Nanobody design against a translation elongation factor-like protein

The target, a translation elongation factor-like protein from the Terrabacteria group (possibly a single domain): MEVEIGKVTHYYNHINVAVLKLNENLKLGDRIHILGHTTDFTQRVASLEVEHHTVVWVKPGDDVALKVIEPVREHDIVYRVVEETPEPHLA

The starting nanobody: QLQLVESGGGLVQAGGSMRLSCAASGSISNDRMGWHRQAPGKQRELVAAITGGTPNYDDSVKGRFTISRDNTKNTVYLQMNSLKVEDTAVYYCARIVRRGGFIQTYWGQGTQVTVSS

Here is the predicted structure of the unmutated complex.
Amino acid sequence: MEVEIGKVTHYYNHINVAVLKLNENLKLGDRIHILGHTTDFTQRVASLEVEHHTVVWVKPGDDVALKVIEPVREHDIVYRVVEETPEPHLA
Amino acid sequence: QLQLVESGGGLVQAGGSMRLSCAASGSISNDRMGWHRQAPGKQRELVAAITGGTPNYDDSVKGRFTISRDNTKNTVYLQMNSLKVEDTAVYYCARIVRRGGFIQTYWGQGTQVTVSS
């Protein structure tokens, strides 16, 4: 199960940073799935910033910068992976 | 209980063609269906996806690969033409089921595609 927690509002391609608008909390170590028309990947949250300061968690209303492992686009949806669906390469 | 069974992989010479199939349990008409691939030592990457009747492709396969679906058979296809050695990977079928504010993602077991020069 993957729960919608927000969306991408901007992407800085030269530093691979996505700006997020969140509806739910997000913390380091969370597993997220970023999904859009051209975007479909999963990653761990490894870096979060608010106002250019590194933080360990964020909440709705924070101006959140997330380091992403692949390019994203505005309006891509961010899901938190809550229940595992086994992936073949991890088994 | 949703299951995905890929088939159609194997060995093919560069320049050749191959069609992958992904049979799903239950109706796929409202789902996002996709093909991803993972080459040795690389991350799994999106190859093609289809939501409703609208396909999308990674730039590396655009013009060579075609994703399609047959909702009466609950099956998604990937037609791969003009195959290159760089297309060698395990290809995985993915199914995303939407439930209002959440989704569930299902993966197949994968099928090996090997392109020889």

The site combined target strand residues, among them Met1 to Glu4, Leu35, Asp40 and Tyr79, with loops around His37 and Glu87. The binder's CDR3 paired backbone to backbone with the target's first strand, CDR1 and CDR2 met the stretch from Leu35 to Asp40, and the framework reached Asp40 and Glu87 to His89. Numbering is sequential along each chain and follows no antibody scheme. All structures here were computed, so every effect on binding is a prediction, not a measurement.

1. R98K, in CDR3, was predicted to be neutral. The binder's Arg98 had hydrogen-bonded to target Tyr79, while the shorter lysine found no lasting partner. That bond apparently contributed little, and the starting design remained the current lead.

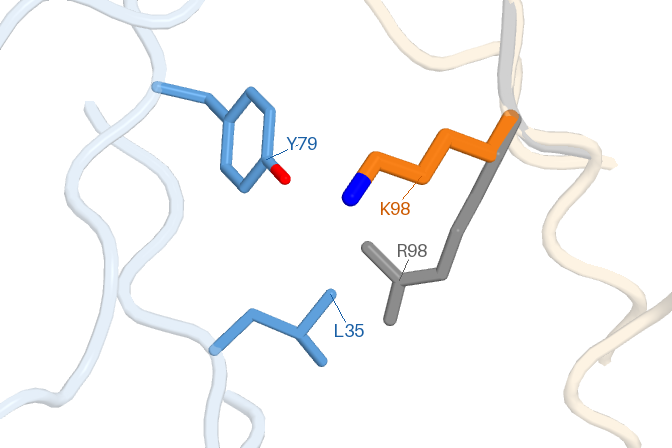
R98K near target Leu35 and Tyr79, with the old side chain gray, the new one orange and target residues blue. The close-ups each come from a single predicted structure, whose polar contacts are dashed; the text follows the consensus of the predictions, so the two can differ.

2. With R32M/F102N, predicted affinity fell sharply. In CDR1, Arg32 had rested against target Leu35, hydrogen-bonded to the Gly36 backbone and formed a salt bridge with Asp40. In CDR3, Phe102 had covered target Met1 and Val3. The variant could not be placed reliably, and either the lost charge or the lost hydrophobic surface could have been responsible.

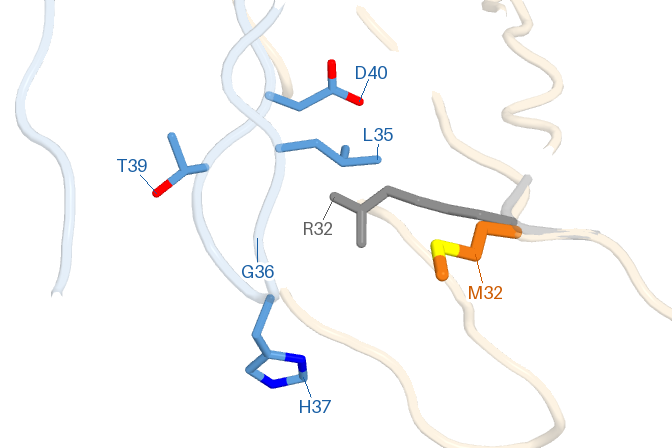
R32M overlaid on the earlier pose, near target Leu35, Gly36 and Asp40.

3. I103N was predicted to be strongly deleterious. Ile103 in CDR3 had shared a backbone hydrogen bond with target Glu2 and laid its side chain against Glu2 and Tyr79. Asparagine gave no dependable binding mode, which suggested that a polar amide was a poor substitute for that nonpolar packing.

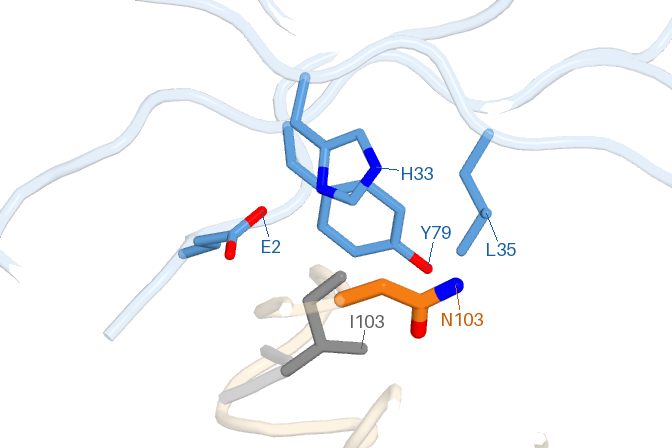
I103N overlaid on the earlier pose, near target Glu2, His33, Leu35 and Tyr79.

4. F102Y/I103P sent computed binding far down, leaving the complex poorly defined. Proline lacks an amide hydrogen and suits strands badly, so it may have broken the pairing with target Glu2. The effect of tyrosine's added hydroxyl could not be separated out.

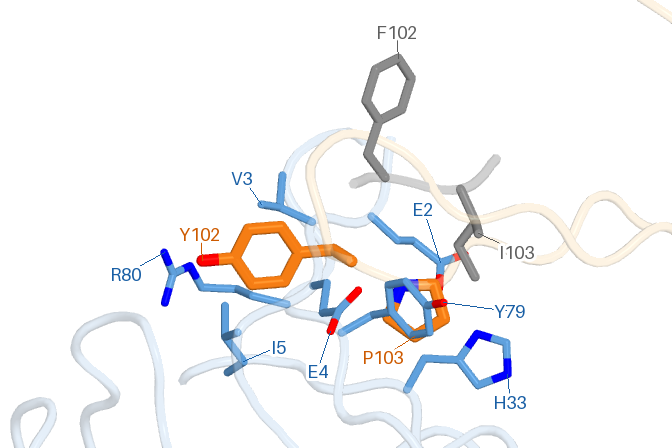
F102Y/I103P overlaid on the earlier pose, near target Glu2, Val3, Glu4 and Tyr79.

5. After I103G, predicted affinity fell steeply, and no convincing complex emerged. Glycine removed the side chain that had met target Glu2 and Tyr79, and probably loosened the paired backbone too.

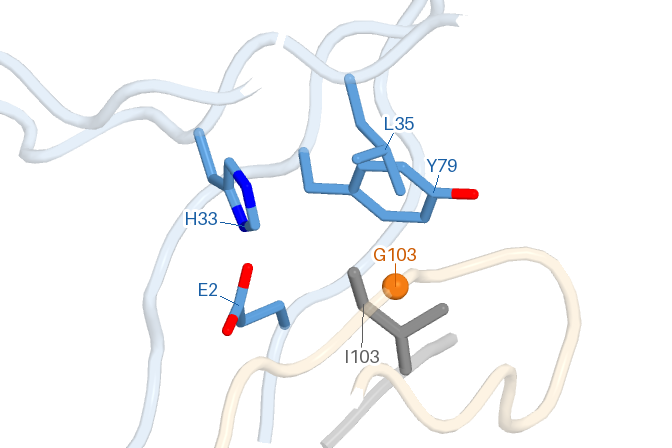
I103G overlaid on the earlier pose, near target Glu2 and Tyr79.

6. I103Y was predicted to be highly deleterious. The binder's placement became uncertain, so no new contacts could be trusted. A broad, rigid ring may have fitted poorly where the compact isoleucine had sat against target Tyr79.

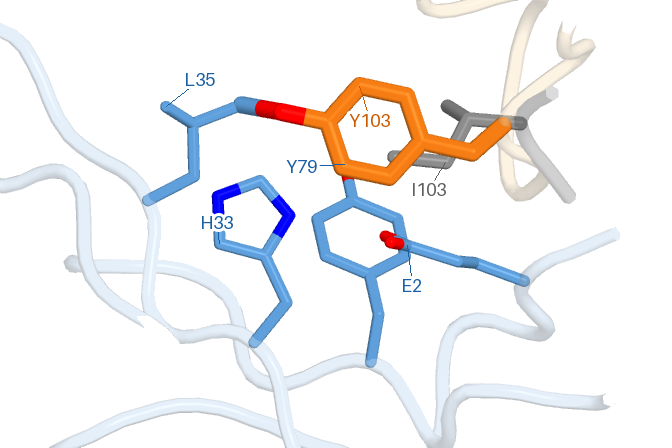
I103Y with target Glu2, His33, Leu35 and Tyr79.

7. With R32N, computed binding went down a long way, and the binder had no settled position. Asparagine is neutral and probably too short to span target Leu35, Gly36 and Asp40 as arginine had. This step showed that losing Arg32 could be costly even with Phe102 intact.

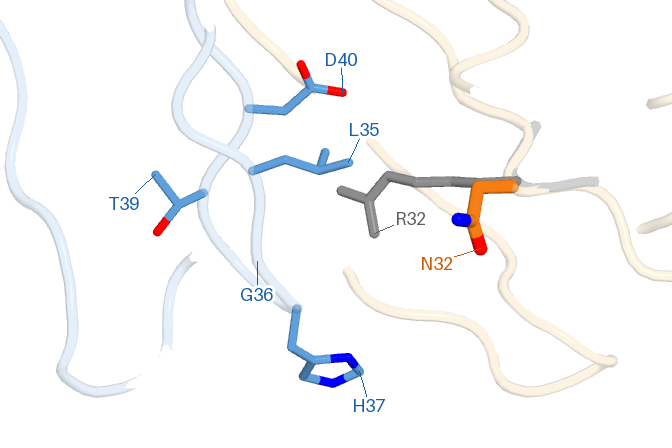
R32N overlaid on the earlier pose, near target Leu35, Gly36 and Asp40.

8. G53E/V97I left predicted affinity essentially unchanged. Neither position 53 in CDR2 nor position 97 in CDR3 engaged the target consistently, before or after. The swaps were not kept.

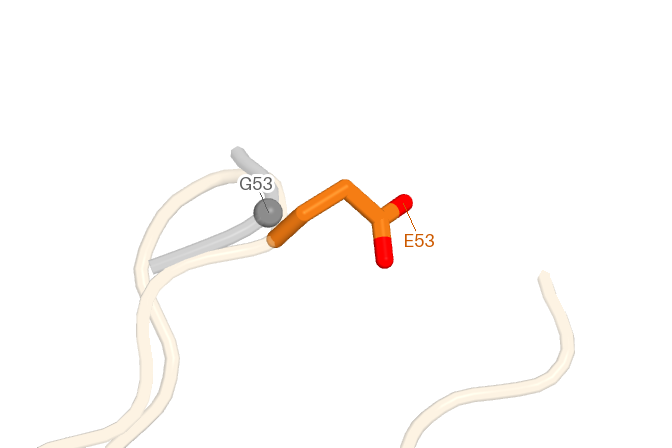
G53E, with no target residue close enough to draw.

9. G101K raised predicted affinity and gave a new current lead. This CDR3 position kept its backbone hydrogen bond to target Glu4, and binder Gln104 gained a hydrogen bond to target Thr85. Lysine formed no salt bridge, so the benefit may have come from replacing a flexible glycine in a segment that paired with a strand.

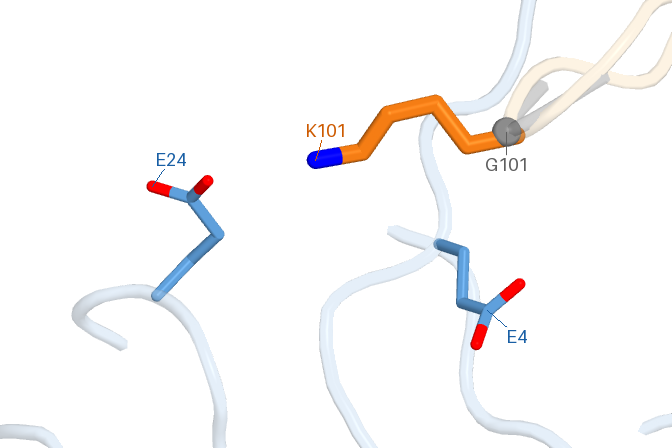
G101K with target Glu4 and Glu24.

10. F102V/I103F was predicted to be severely deleterious. The original pair had contacted target Met1, Glu2, Val3 and Tyr79, whereas the variant had no reliable arrangement. A ring at 103 recalled step 6, although this step alone could not exclude a cost from the valine.

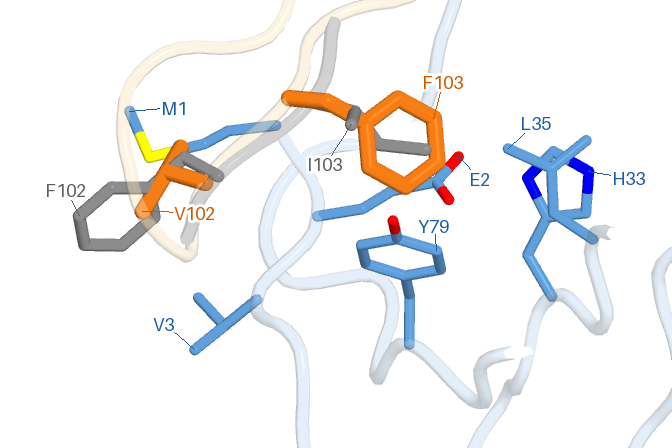
F102V/I103F with target Met1, Glu2, Val3 and Tyr79.

11. With N56Y/I103Y, predicted affinity fell heavily. Asn56 in CDR2 had lain against target His37 and Thr38, but the new complex was too uncertain to interpret. Since I103Y had caused a large loss by itself, little could be learned about position 56.

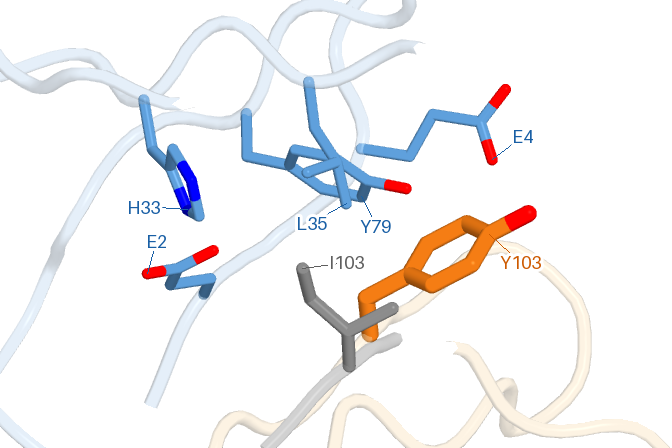
I103Y with target Glu2, Glu4, His33, Leu35 and Tyr79.

12. R32Y drove computed binding sharply down, with no well-defined docking. Tyrosine offered bulk and a hydroxyl but no positive charge for target Asp40. Methionine and asparagine had lacked that charge too, pointing to a need for arginine's charged, hydrogen-bonding tip.

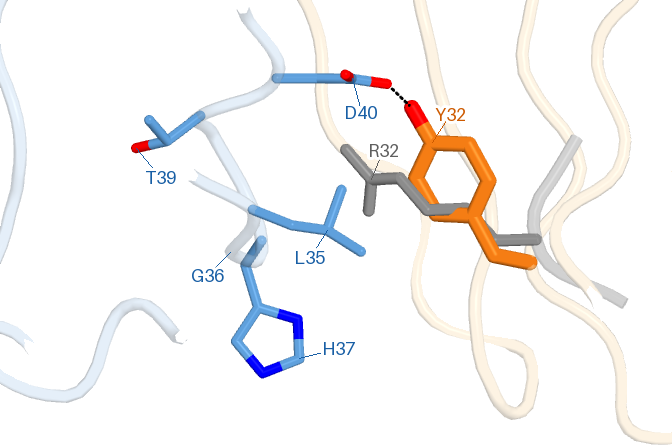
R32Y with target Leu35, Gly36, His37 and Asp40.

13. I103M lowered predicted affinity, though less drastically than the earlier swaps there. Methionine preserved the backbone bond to target Glu2 and the packing against Glu2 and Tyr79, and also reached His33. However, binder Thr105 lost its hydrogen bond to Glu2. A flexible aliphatic chain seemed able to hold the binding mode without fitting as well as branched isoleucine.

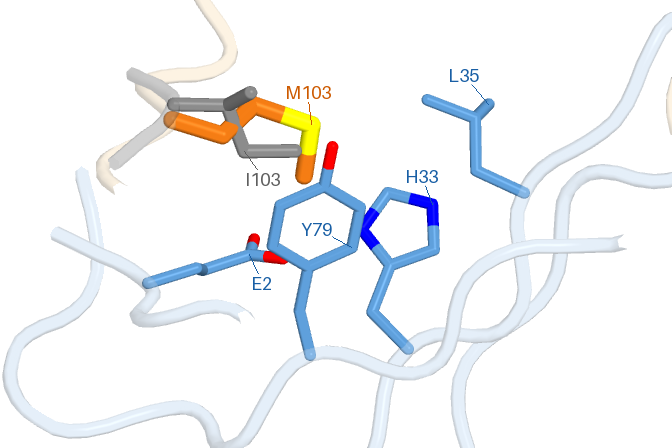
I103M with target Glu2, His33, Leu35 and Tyr79.

14. K101N/T105H was predicted to be deleterious. Asn101 retained the backbone bond to target Glu4. Further along CDR3, His105 gave up threonine's hydrogen bond to target Glu2 and bonded through its backbone to Thr85, while binder Gln104 lost its own bond to Thr85. Those losses could explain the decline, but neither swap was tested alone.

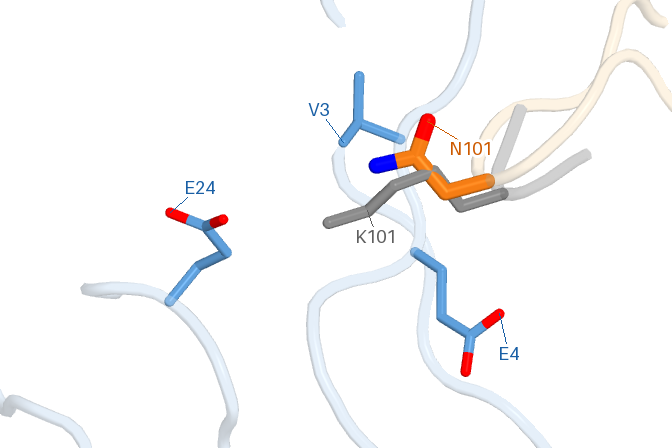
K101N with target Val3, Glu4 and Glu24.

15. With R99S/F102V, computed binding went up, and both swaps joined Lys101 in the current lead. Position 99 had no persistent target contact in either form. Val102 still touched target Met1 but no longer Val3, and binder Lys101 now leaned on target Glu4. Valine's preference for strands may have helped, though the contacts did not establish which swap mattered. Its acceptance here implicated I103F in step 10.

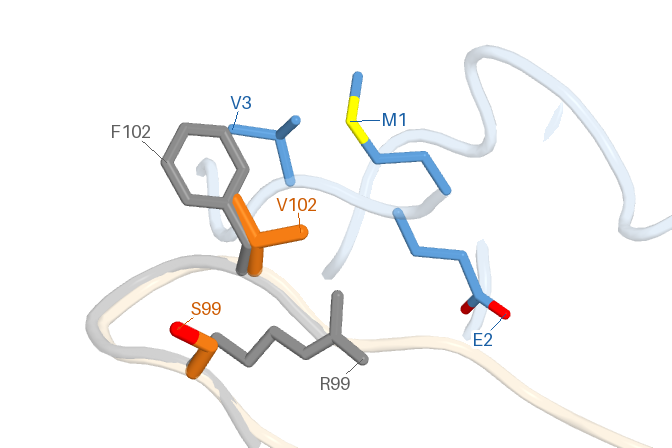
R99S/F102V with target Met1, Glu2 and Val3.

16. I103Y, made on this new lead, again caused a large fall in predicted affinity and left no trustworthy complex. The smaller neighbor at 102 evidently did not help a ring take isoleucine's place against target Glu2 and Tyr79.

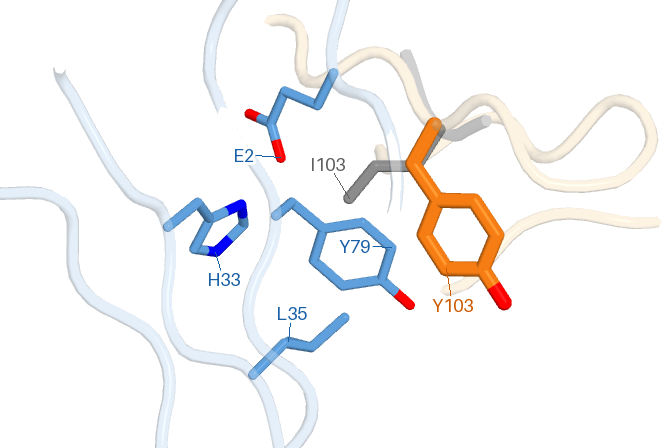
I103Y beside target Glu2, His33, Leu35 and Tyr79.

17. K101H was predicted to be neutral, so lysine stayed. Histidine kept the backbone pairing with target Glu4 and exchanged lysine's packing for another hydrogen bond to that residue. As histidine is mostly uncharged, a full positive charge seemed unnecessary here.

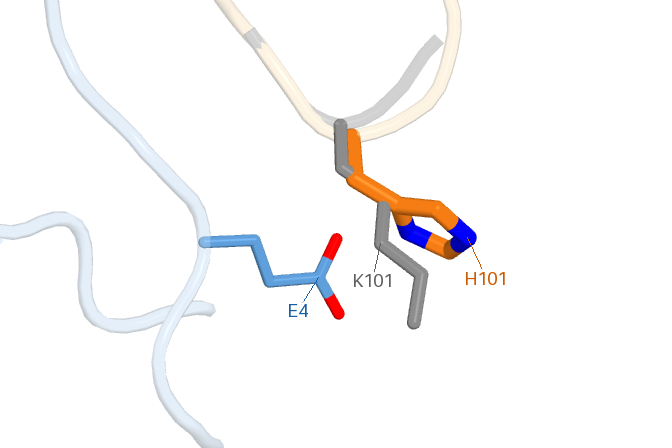
K101H with target Glu4.

18. T105R was predicted to be beneficial and entered the current lead. Threonine had simply hydrogen-bonded to target Glu2. Arginine formed salt bridges with Glu2 and Asp40, hydrogen-bonded to His33 and Thr42, lay against His33 and bonded through its backbone to Thr85. Binder Gln109 also gained contact with target Pro88. Arginine's length and charge probably let it link acidic residues on separate strands, a gap threonine could not span.

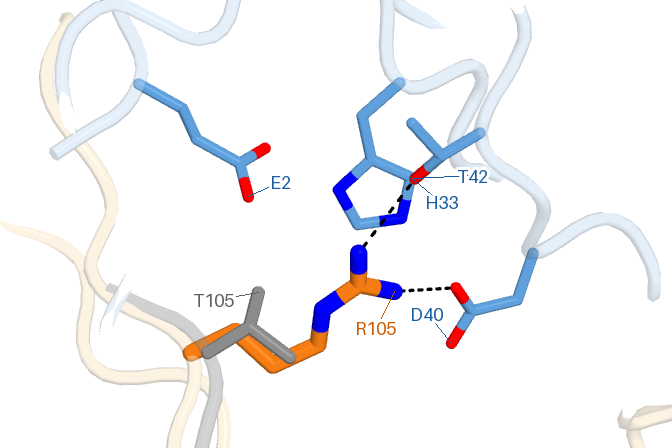
T105R with target Glu2, His33, Asp40 and Thr42.

The best design carried R99S/G101K/F102V/T105R, with a confidently modeled interface and predicted affinity far above that of the start.

Its sequence: QLQLVESGGGLVQAGGSMRLSCAASGSISNDRMGWHRQAPGKQRELVAAITGGTPNYDDSVKGRFTISRDNTKNTVYLQMNSLKVEDTAVYYCARIVRSGKVIQRYWGQGTQVTVSS

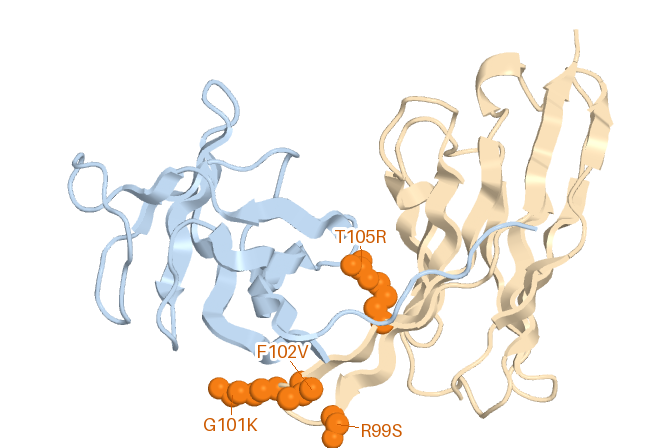
The whole final complex, with the target pale blue, the binder pale orange and side chains that differ from the start as orange spheres.

Overall, the predictions favored a CDR3 that paired with the target's first strand, with binder positions 101 and 103 bonded to the backbones of Glu4 and Glu2. Along that segment they favored lysine or histidine at 101, accepted valine or phenylalanine at 102 against target Met1, and strongly preferred isoleucine at 103 against target Tyr79. Valine at 102 brought its gain together with serine at 99. For the target's acidic surface they favored arginine at binder position 32, reaching Asp40 and Gly36, and at 105, bridging Glu2 and Asp40.

Position 98 tolerated lysine in the starting design, while the framework contacts to target Asp40, Glu87 and Pro88 went untested. The changes to avoid, by these predictions, were a neutral replacement for Arg32 and any of the departures tried from Ile103, especially glycine, a polar amide or an aromatic ring.